# Side-chain replacements in an antibody against an archaeal Panacea domain protein

The target is an antitoxin SocA-like Panacea domain-containing protein from a Thermoprotei archaeon.

Target sequence: MSSKEIVAYVMWKLGCTHPFRISRLLLLAEYSYRETYGKALAEDLTYRGAEFGFYIEELPRIIEKYEKSGCIERDEQRKCLKFTCNPPSLSGAEKKLLDKIIDETRKLEDKQLNKLVLHHPLYSEIVKEMR

Starting antibody Fv, numbered sequentially along each chain: VH: EVQLVQSGAEVKKPGESLNISCKASGYTFTDYLIAWVRQLPGKGLEWMGIIDPDIDQIRYSPSFQGQVTISADKSISTAYLQWRSLKASDSAVYYCARSPDEDDPDGLWGRGTLVTVSS VL: QSVLTQPPSVSGAPGQRVTISCAGSSSNIGAYNYVYWYQQLPGTAPKLLIYGANKRASGVPDRFSGSKSGTSASLAITGLQAEDEADYYCQSLDNSIKGTNVFGTGTKVTVL

Predicted structure:
């Protein structure tokens, strides 16, 4: 699955959202996919450790690309991003996995979500050391 | 090598159709946006439109909406600019350019395609 | 039909500093950091100098610098050299029609 498609789908599903939350949902999806299928969900993403968690190296470029193509709007008051183009068509398995993760985490605050993601057993295997 | 190779110069008559091409090599075509830029003789740069080849998303400047068609063929890493019916006022140099981003500080432009439309 | 306004020309002696302004609006330079500067030598394709409002492209000398404030952007050339004589254009993403861009009117730099 293309990381660009996953990002677009997550943003479309959440409405106006922040990159912090996008990155946490992406890593949860990676955990779930690896536990189920034994292989990476998106091989084009680099998860890198940071002082207060992690970041995805490619995420700013994906957002920039969609913004430049007219598919992302910024909400300056809420400090969030909204995907405004047609959502990508995902496979049944991919869509089901993402929908489940979004539904299960929807009511978690960012702090709670971050804690859930950072304490997962696969974290150290997937997230590379800080630069 | 990373490059955009544009099709050769064209000499056309008013009312004729035209399709000019921009072939990318040396990088993943679908990772970047391609813009088309017009430069009339002795004038400045005019942004015509842009395509995201990954999702086939196209946006046009209002001045060019309905005047040209932008498209891409992912299988051959090529973007296109097409006219259904040329006008003498379409005589210009047309550039394709890869949109730069935060992770790729190199600007990438084709050499331009000279289009001359005369009766 | 947005346009970014630049002075038609600026000039300076070798070694001097020149500044090229780029006046935009809240829908373009005021909204985004997707601001670019290009140099165009006679008979050639444009060359990227600045992207992201203030970041130099690969191989561009330190004497070129970009900035923005409010709805305007600026390109500064310090230590002006003869080879800097060219046309310069700014460009910005413009959200008045999503996903579109606008170029500046262009500035001819003359080295005295």
């Amino acid at each position: 699955m293309s990381s660009k498609e996953i990002v677009a789908y997550v943003m479309w599903k959440l409405g106006c959202t922040h990159p912090f939350r996008i990155s946490r949902l992406l890593l949860l999806a990676e955990y779930s996919y690896r536990e189920t299928y034994g292989k990476a969900l998106a091989e084009d993403l680099t998860y890198r450790g940071a002082e207060f968690g992690f970041y995805i190296e490619e995420l700013p470029r994906i957002i920039e690309k969609y913004e430049k193509s007219g598919c992302i709007e910024r909400d300056e008051q809420r400090k969030c991003l909204k995907f405004t183009c047609n959502p990508p068509s995902l496979s049944g398995a991919e869509k089901k996995l993402l929908d489940k993760i979004i539904d299960e985490t929807r009511k978690l605050e960012d702090k709670q979500l971050n804690k859930l993601v950072l304490h997962h057993p696969l974290y150290s295997e997937i997230v590379k050391e800080m630069r | 090598e990373v490059q955009l190779v544009q099709s050769g110069a064209e000499v056309k008559k008013p009312g004729e159709s035209l399709n000019i091409s921009c072939k990318a090599s040396g990088y993943t075509f679908t990772d970047y946006l391609i813009a088309w830029v017009r430069q009339l003789p002795g004038k400045g740069l005019e942004w015509m439109g842009i395509i995201d080849p990954d999702i086939d998303q196209i946006r046009y400047s209002p001045s060019f909406q309905g005047q040209v068609t932008i498209s891409a063929d992912k299988s051959i890493s090529t973007a296109y600019l097409q006219w259904r019916s040329l006008k003498a006022s379409d005589s210009a140099v047309y550039y394709c350019a890869r949109s730069p981003d935060e992770d790729d500080p190199d600007g990438l432009w084709g050499r331009g395609t000279l289009v001359t439309v005369s009766s | 039909q947005s346009v970014l306004t630049q002075p038609p020309s600026v000039s300076g002696a070798p070694g001097q500093r020149v500044t090229i302004s780029c006046a935009g609006s809240s829908s373009n330079i005021g909204a985004y950091n997707y601001v670019y500067w290009y140099q165009q030598l006679p008979g050639t394709a444009p060359k990227l100098l600045i992207y992201g409002a203030n970041k130099r492209a690969s191989g561009v000398p330190d004497r070129f610098s970009g900035s923005k404030s409010g709805t305007s952007a600026s390109l500064a050339i310090t230590g002006l050299q003869a080879e800097d004589e060219a046309d310069y254009y700014c460009q910005s993403l413009d959200n008045s029609i999503k996903g579109t861009n606008v170029f500046g009117t262009g500035t001819k730099v003359t080295v005295l």

All structures and effects described here come from computation, not from experiment.

## 1. Heavy-chain Leu33Phe

Heavy-chain Leu33Phe, in CDR-H1, is predicted to diminish binding sharply relative to the starting design, our first reference. The leucine rests against target Lys65 and Lys68, whereas phenylalanine yields no reliable model of the complex. A rigid ring may fit poorly between these lysines.

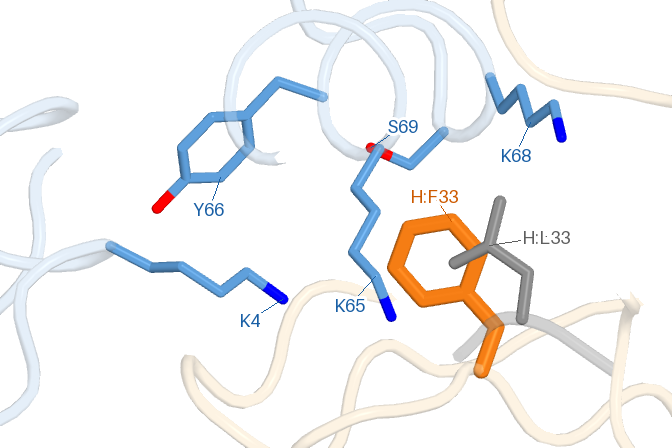
Heavy-chain Leu33Phe near target Lys65 and Lys68, with the old side chain gray, the new one orange and target residues blue. Each close-up shows one of several predicted models, with close polar atoms joined by dashes; the text counts only contacts that most of the models share.

## 2. Heavy-chain Thr30Glu

With heavy-chain Thr30Glu in CDR-H1, predicted binding stays about the same. Both residues hydrogen-bond to target Lys65 through their backbone, which probably makes the side chain unimportant. The reference keeps threonine.

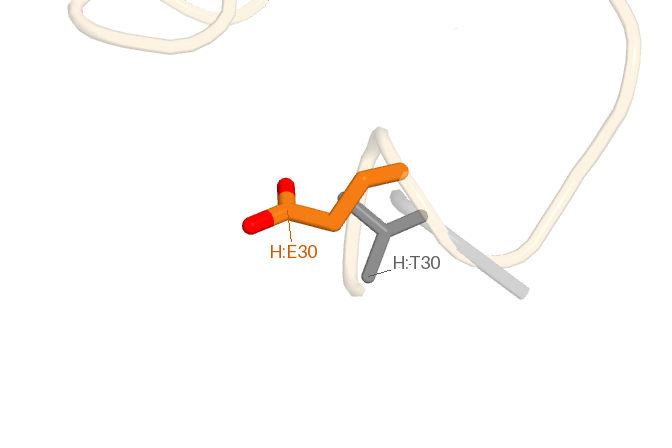
Heavy-chain Thr30Glu, with no target residue close enough to be drawn.

## 3. Light-chain Leu93Lys

The CDR-L3 replacement light-chain Leu93Lys is predicted to diminish binding greatly. Leucine only grazes target Glu67 and Lys68, yet the lysine variant cannot be placed with confidence. A positive charge beside target Lys68 may be the difficulty.

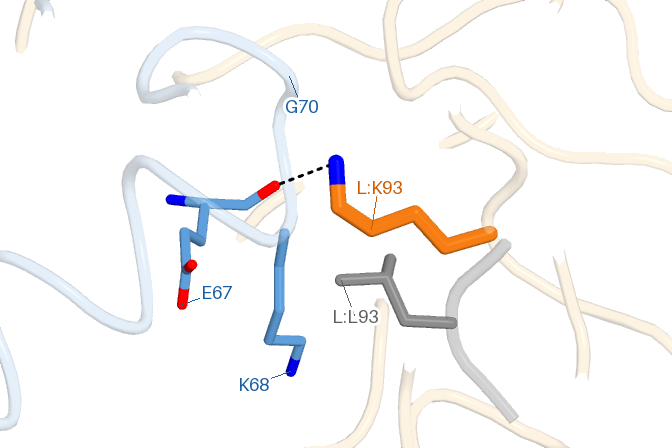
Light-chain Leu93Lys beside target Glu67, Lys68 and Gly70.

## 4. Heavy-chain Ser99Gly and light-chain Tyr36Phe

Together, heavy-chain Ser99Gly (CDR-H3) and light-chain Tyr36Phe (CDR-L1) are predicted to diminish binding severely. In the reference, the serine brushes target Lys68 and the tyrosine hydrogen-bonds to it. The variant lacks both hydroxyls and has no dependable pose. Target Lys68 may need polar partners, though neither replacement can be blamed individually.

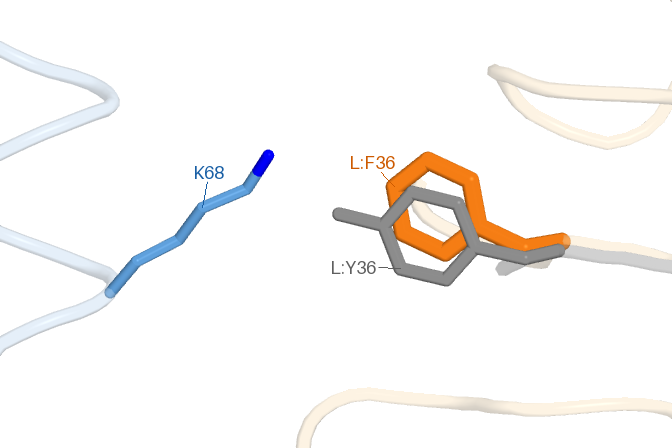
Light-chain Tyr36Phe near target Lys68, with the variant laid onto the earlier design's pose.

## 5. Light-chain Asn101Ser

Light-chain Asn101Ser, in CDR-L3, is predicted to boost binding, and this variant becomes the reference. The contacts do not explain why. Neither residue steadily touches the target, and the one new encounter brings heavy-chain Asp54 near the like-charged target Glu5.

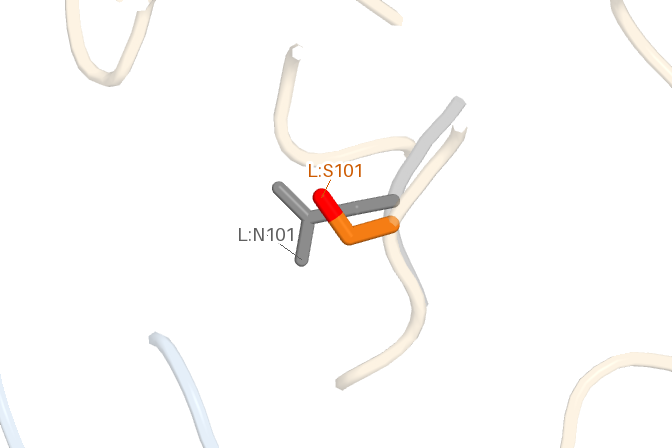
Light-chain Asn101Ser, with no target residue within drawing range.

## 6. Heavy-chain Leu33Arg and light-chain Tyr34Thr

Combining heavy-chain Leu33Arg with light-chain Tyr34Thr is predicted to diminish binding drastically. The leucine lies against target Lys65, Lys68 and Ser69. The CDR-L1 tyrosine covers target Glu64, Glu67 and Lys68 and hydrogen-bonds to Glu67. No convincing complex emerges for the variant. Either a positive charge among lysines or the missing ring could be responsible.

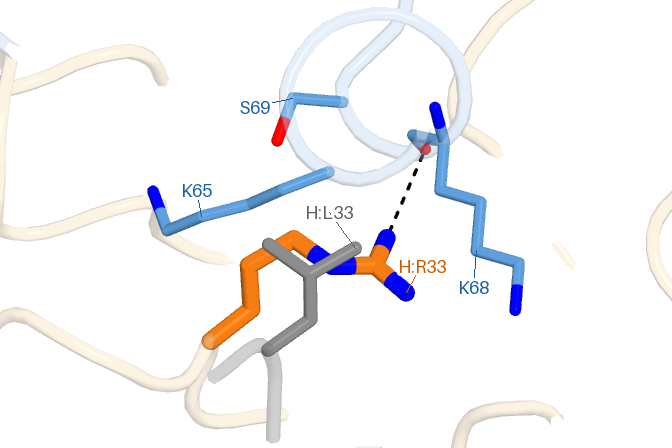
Heavy-chain Leu33Arg near target Lys65, Lys68 and Ser69.

## 7. Light-chain Gly99Leu

In CDR-L3, light-chain Gly99Leu is predicted to diminish binding by a wide margin. The glycine skims the target from Glu67 to Gly70, and leucine leaves the pose uncertain. There may be no room for a large side chain, or the loop may need a shape that glycine permits.

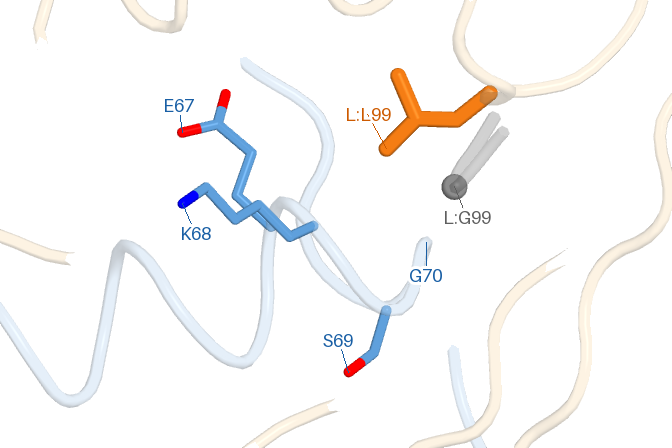
Light-chain Gly99Leu alongside target Glu67, Lys68, Ser69 and Gly70.

## 8. Heavy-chain Asp31Ala

Heavy-chain Asp31Ala, in CDR-H1, is predicted to diminish binding. Aspartate forms a salt bridge with target Lys4, while alanine merely brushes Lys4 and Lys65. Heavy-chain Asp52 and Asp54 shift their salt bridges from target Lys65 to Lys4, and heavy-chain Tyr32 settles against Lys65. This rearrangement apparently cannot make up for the missing acid.

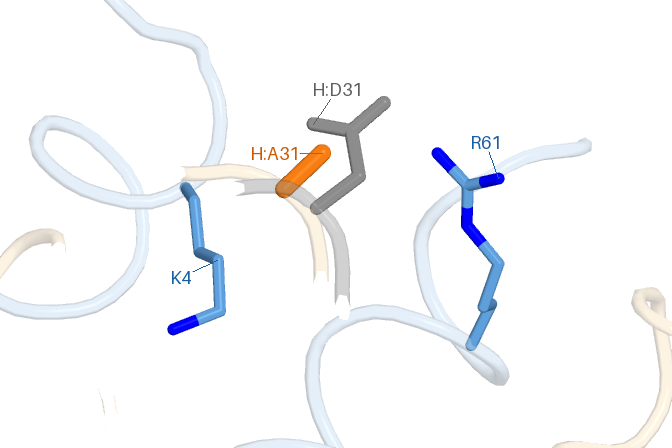
Heavy-chain Asp31Ala near target Lys4 and Arg61.

## 9. Light-chain Tyr34His

On its own, light-chain Tyr34His is predicted to diminish binding strongly. Histidine still meets target Glu64 and Lys68, but loses both the packing and the hydrogen bond with Glu67. Tyrosine's longer reach and terminal hydroxyl seem to matter.

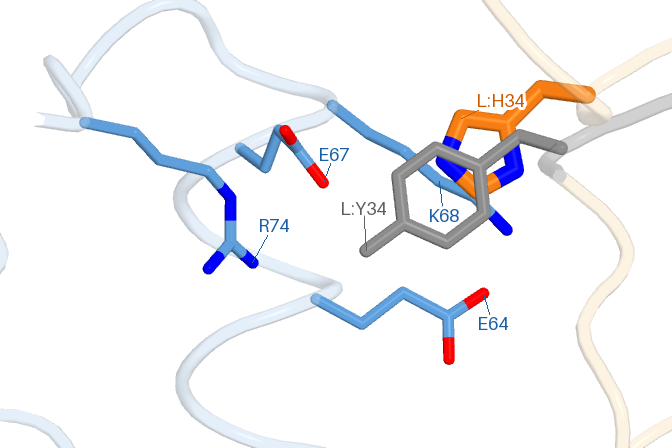
Light-chain Tyr34His among target Glu64, Glu67, Lys68 and Arg74.

## 10. Heavy-chain Arg59Thr

Heavy-chain Arg59Thr, in CDR-H2, is predicted to leave binding essentially unchanged. Arginine hydrogen-bonds to the backbone of target Ser69 and Gly70. Threonine keeps the Ser69 bond, and light-chain Lys98 now leans on target Gly70, perhaps compensating. Arginine stays in the reference.

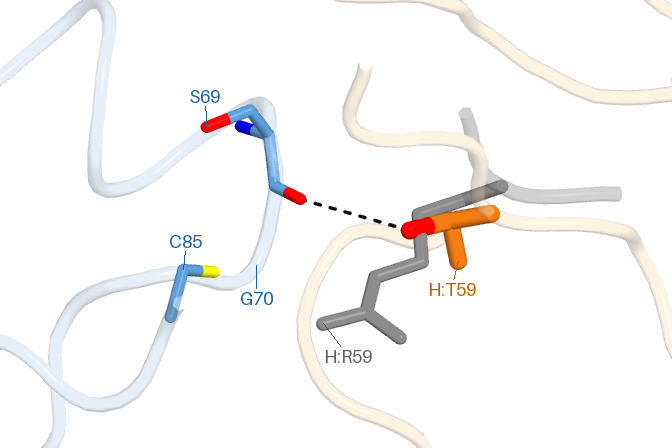
Heavy-chain Arg59Thr near target Ser69, Gly70 and Cys85.

## 11. Light-chain Lys98Tyr

The CDR-L3 replacement light-chain Lys98Tyr is predicted to boost binding and is carried forward. Lysine salt-bridged target Glu73 in the starting design, but in the reference it only skirts Gly70, Ile72 and Glu73. Tyrosine lies against Glu73, so a broad ring may suit this strand better than a flexible charged chain. Elsewhere, heavy-chain Asp52 meets target Ser69, and heavy-chain Asp54 trades its approach to target Glu5 for a salt bridge with Lys4.

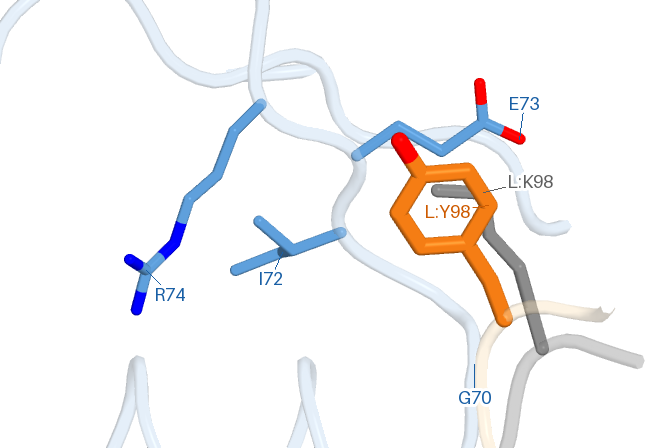
Light-chain Lys98Tyr beside target Gly70, Ile72, Glu73 and Arg74.

## 12. Light-chain Tyr34Asp

Light-chain Tyr34Asp is predicted to diminish binding steeply. Aspartate gains a salt bridge with target Lys68, but sits near the negative Glu64 and gives up tyrosine's packing and hydrogen bond. Light-chain Tyr32 moves against target Glu67, evidently without making up the loss. As with histidine, a shorter side chain seems unable to span this patch.

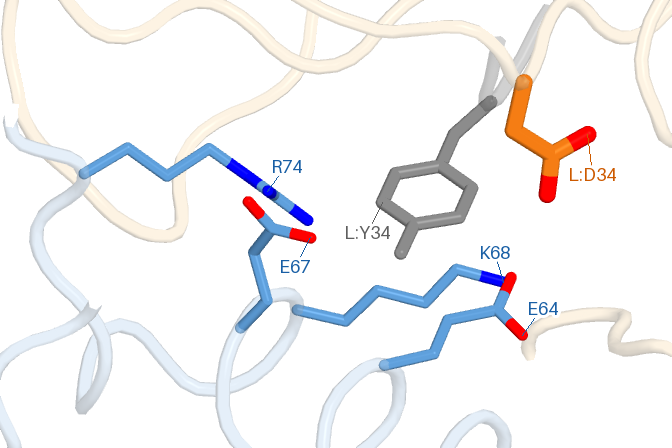
Light-chain Tyr34Asp among target Glu64, Glu67, Lys68 and Arg74.

## 13. Heavy-chain Ser99Asp and Asp101Pro

Two CDR-H3 replacements, heavy-chain Ser99Asp and Asp101Pro, are together predicted to boost binding greatly, giving a new reference. Both old residues make only glancing contact, the serine with target Lys68 and the aspartate with Glu64 and Lys68. The new Asp99 packs and forms a salt bridge with target Lys68, despite the nearby Glu64. Pro101 rests on target Arg61 and may stiffen the loop.

Heavy-chain Glu102 also reaches target Glu64, and light-chain Tyr32 meets Glu67. Heavy-chain Gln57 leaves target Cys85 and hydrogen-bonds to the Ser69 backbone, while heavy-chain Asp52 loses touch with Ser69. The credit belongs to the pair.

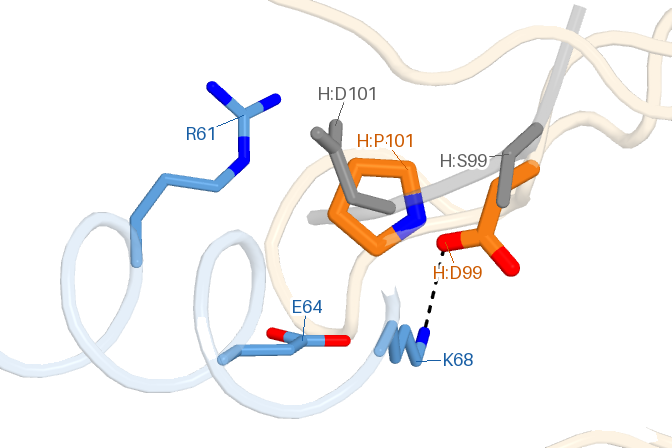
Heavy-chain Ser99Asp and Asp101Pro near target Arg61, Glu64 and Lys68.

## 14. Light-chain Gly99Arg

Light-chain Gly99Arg is predicted to diminish binding substantially. Where glycine lightly met the target, arginine presses on Gly70. Heavy-chain Gln57 slips from target Ser69 to Cys85, heavy-chain Arg59 meets Gly70, and light-chain Tyr98 loses target Glu73. Taken with the leucine result, this suggests that bulk here displaces useful neighbors.

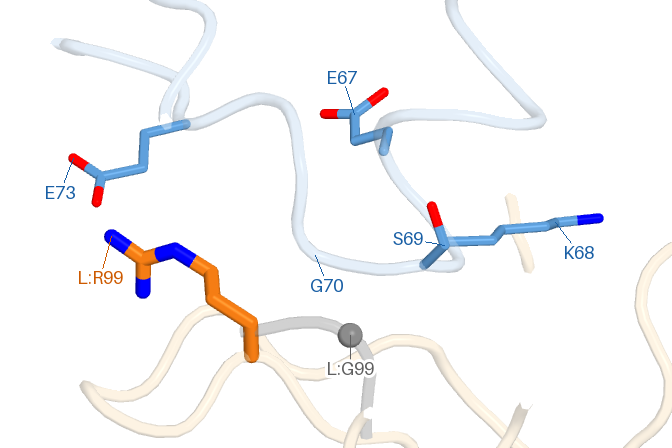
Light-chain Gly99Arg beside target residues Glu67 to Gly70 and Glu73.

## 15. Heavy-chain Asp103Glu

Predicted binding hardly moves with heavy-chain Asp103Glu in CDR-H3. Aspartate packs and forms a salt bridge with target Arg61, whereas glutamate finds no lasting partner. Heavy-chain Leu33 also loses target Lys65, while heavy-chain Arg59 gains packing on Gly70. The bridge may contribute little, but the reference retains aspartate.

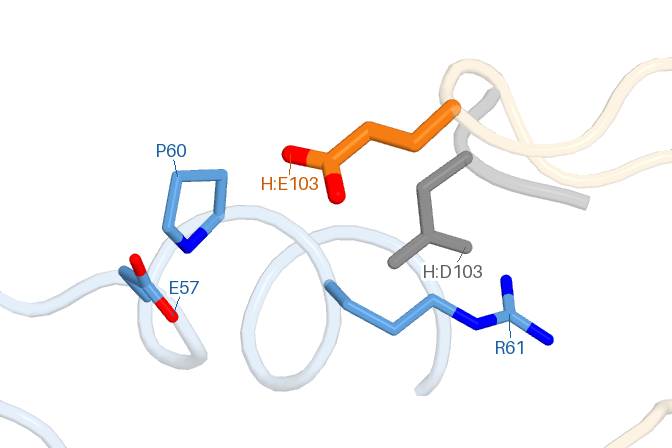
Heavy-chain Asp103Glu near target Glu57, Pro60 and Arg61.

## 16. Heavy-chain Asp52Trp

In CDR-H2, heavy-chain Asp52Trp is predicted to boost binding and joins the reference. A salt bridge with target Lys65 gives way to packing against Lys4, Lys65 and Tyr66. Lysines have long hydrocarbon stems, and covering these plausibly outweighs the lost charge pair.

Heavy-chain Asp31 takes over from Thr30 in making a backbone hydrogen bond to target Lys65. Heavy-chain Ile55 and Arg59 gain packing on target Lys4 and Gly70, respectively, while light-chain Tyr32 leaves Glu67.

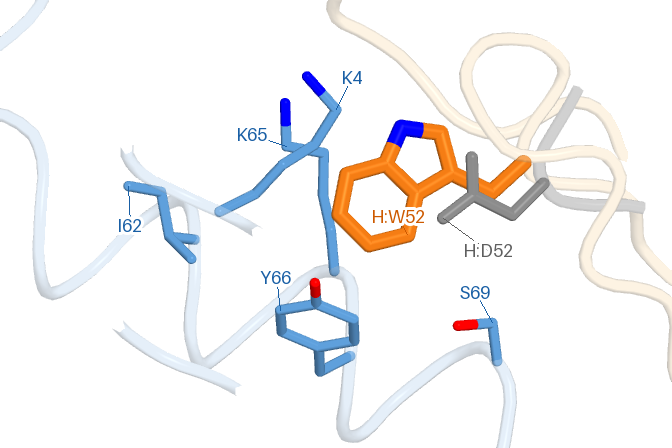
Heavy-chain Asp52Trp among target Lys4, Ile62, Lys65, Tyr66 and Ser69.

## 17. Heavy-chain Pro101Glu

Heavy-chain Pro101Glu is predicted to diminish binding. In place of proline's packing on target Arg61, glutamate forms salt bridges with Arg61 and Lys65 and lies against the latter. Light-chain Tyr32 regains target Glu67. However, heavy-chain Asp31 loses its backbone hydrogen bond to target Arg61, and heavy-chain Glu102 its packing on Glu64. Proline's hold on the loop's shape may be worth more than the added charge pairs.

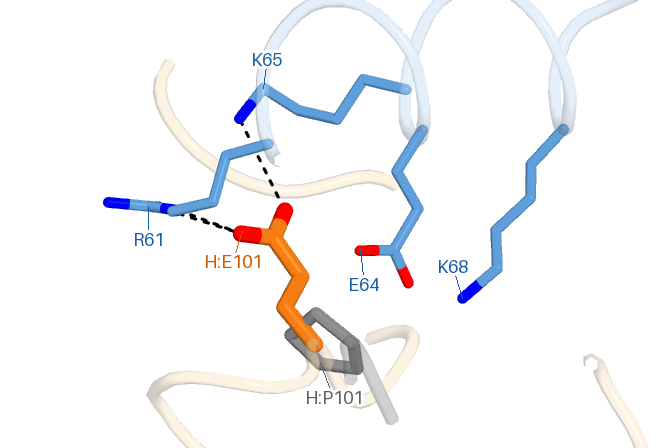
Heavy-chain Pro101Glu near target Arg61, Glu64, Lys65 and Lys68.

## What the predictions favor

The best design is variant 16, carrying heavy-chain Asp52Trp, Ser99Asp and Asp101Pro with light-chain Lys98Tyr and Asn101Ser. Its interface is modelled with confidence, and it is predicted to bind far better than the starting antibody.

Its sequence: VH: EVQLVQSGAEVKKPGESLNISCKASGYTFTDYLIAWVRQLPGKGLEWMGIIWPDIDQIRYSPSFQGQVTISADKSISTAYLQWRSLKASDSAVYYCARDPPEDDPDGLWGRGTLVTVSS VL: QSVLTQPPSVSGAPGQRVTISCAGSSSNIGAYNYVYWYQQLPGTAPKLLIYGANKRASGVPDRFSGSKSGTSASLAITGLQAEDEADYYCQSLDNSIYGTSVFGTGTKVTVL

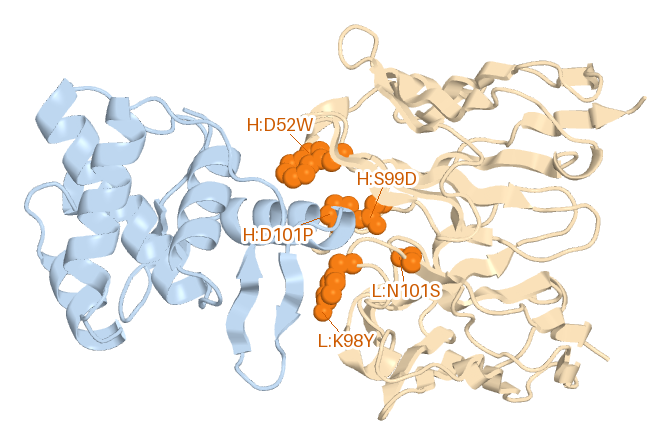
The whole final complex, with the target pale blue, the antibody pale orange and side chains that differ from the start as orange spheres.

The interface centers on the target helix from Arg61 to Ser69, flanked by Lys4 and Glu73. Around target Lys68, the predictions favor packing from heavy-chain Leu33, a hydroxyl from light-chain Tyr36 and an acid at heavy-chain position 99, the last tested together with the loop's Pro101. Tyrosine at light-chain position 34 spans target Glu64, Glu67 and Lys68.

On the flanks, they favor aromatic rings: heavy-chain Trp52 against target Lys4, Lys65 and Tyr66, and light-chain Tyr98 against target Glu73. They also prefer aspartate to alanine at heavy-chain position 31 and, for reasons unclear, serine at light-chain position 101. Heavy-chain positions 30, 59 and 103 tolerate the alternatives tried.

The predictions argue against enlarging heavy-chain Leu33 or light-chain Gly99, shortening light-chain Tyr34, and placing a positive charge beside target Lys68. Even on this highly charged surface, they do not favor a new salt bridge that comes at the expense of close packing.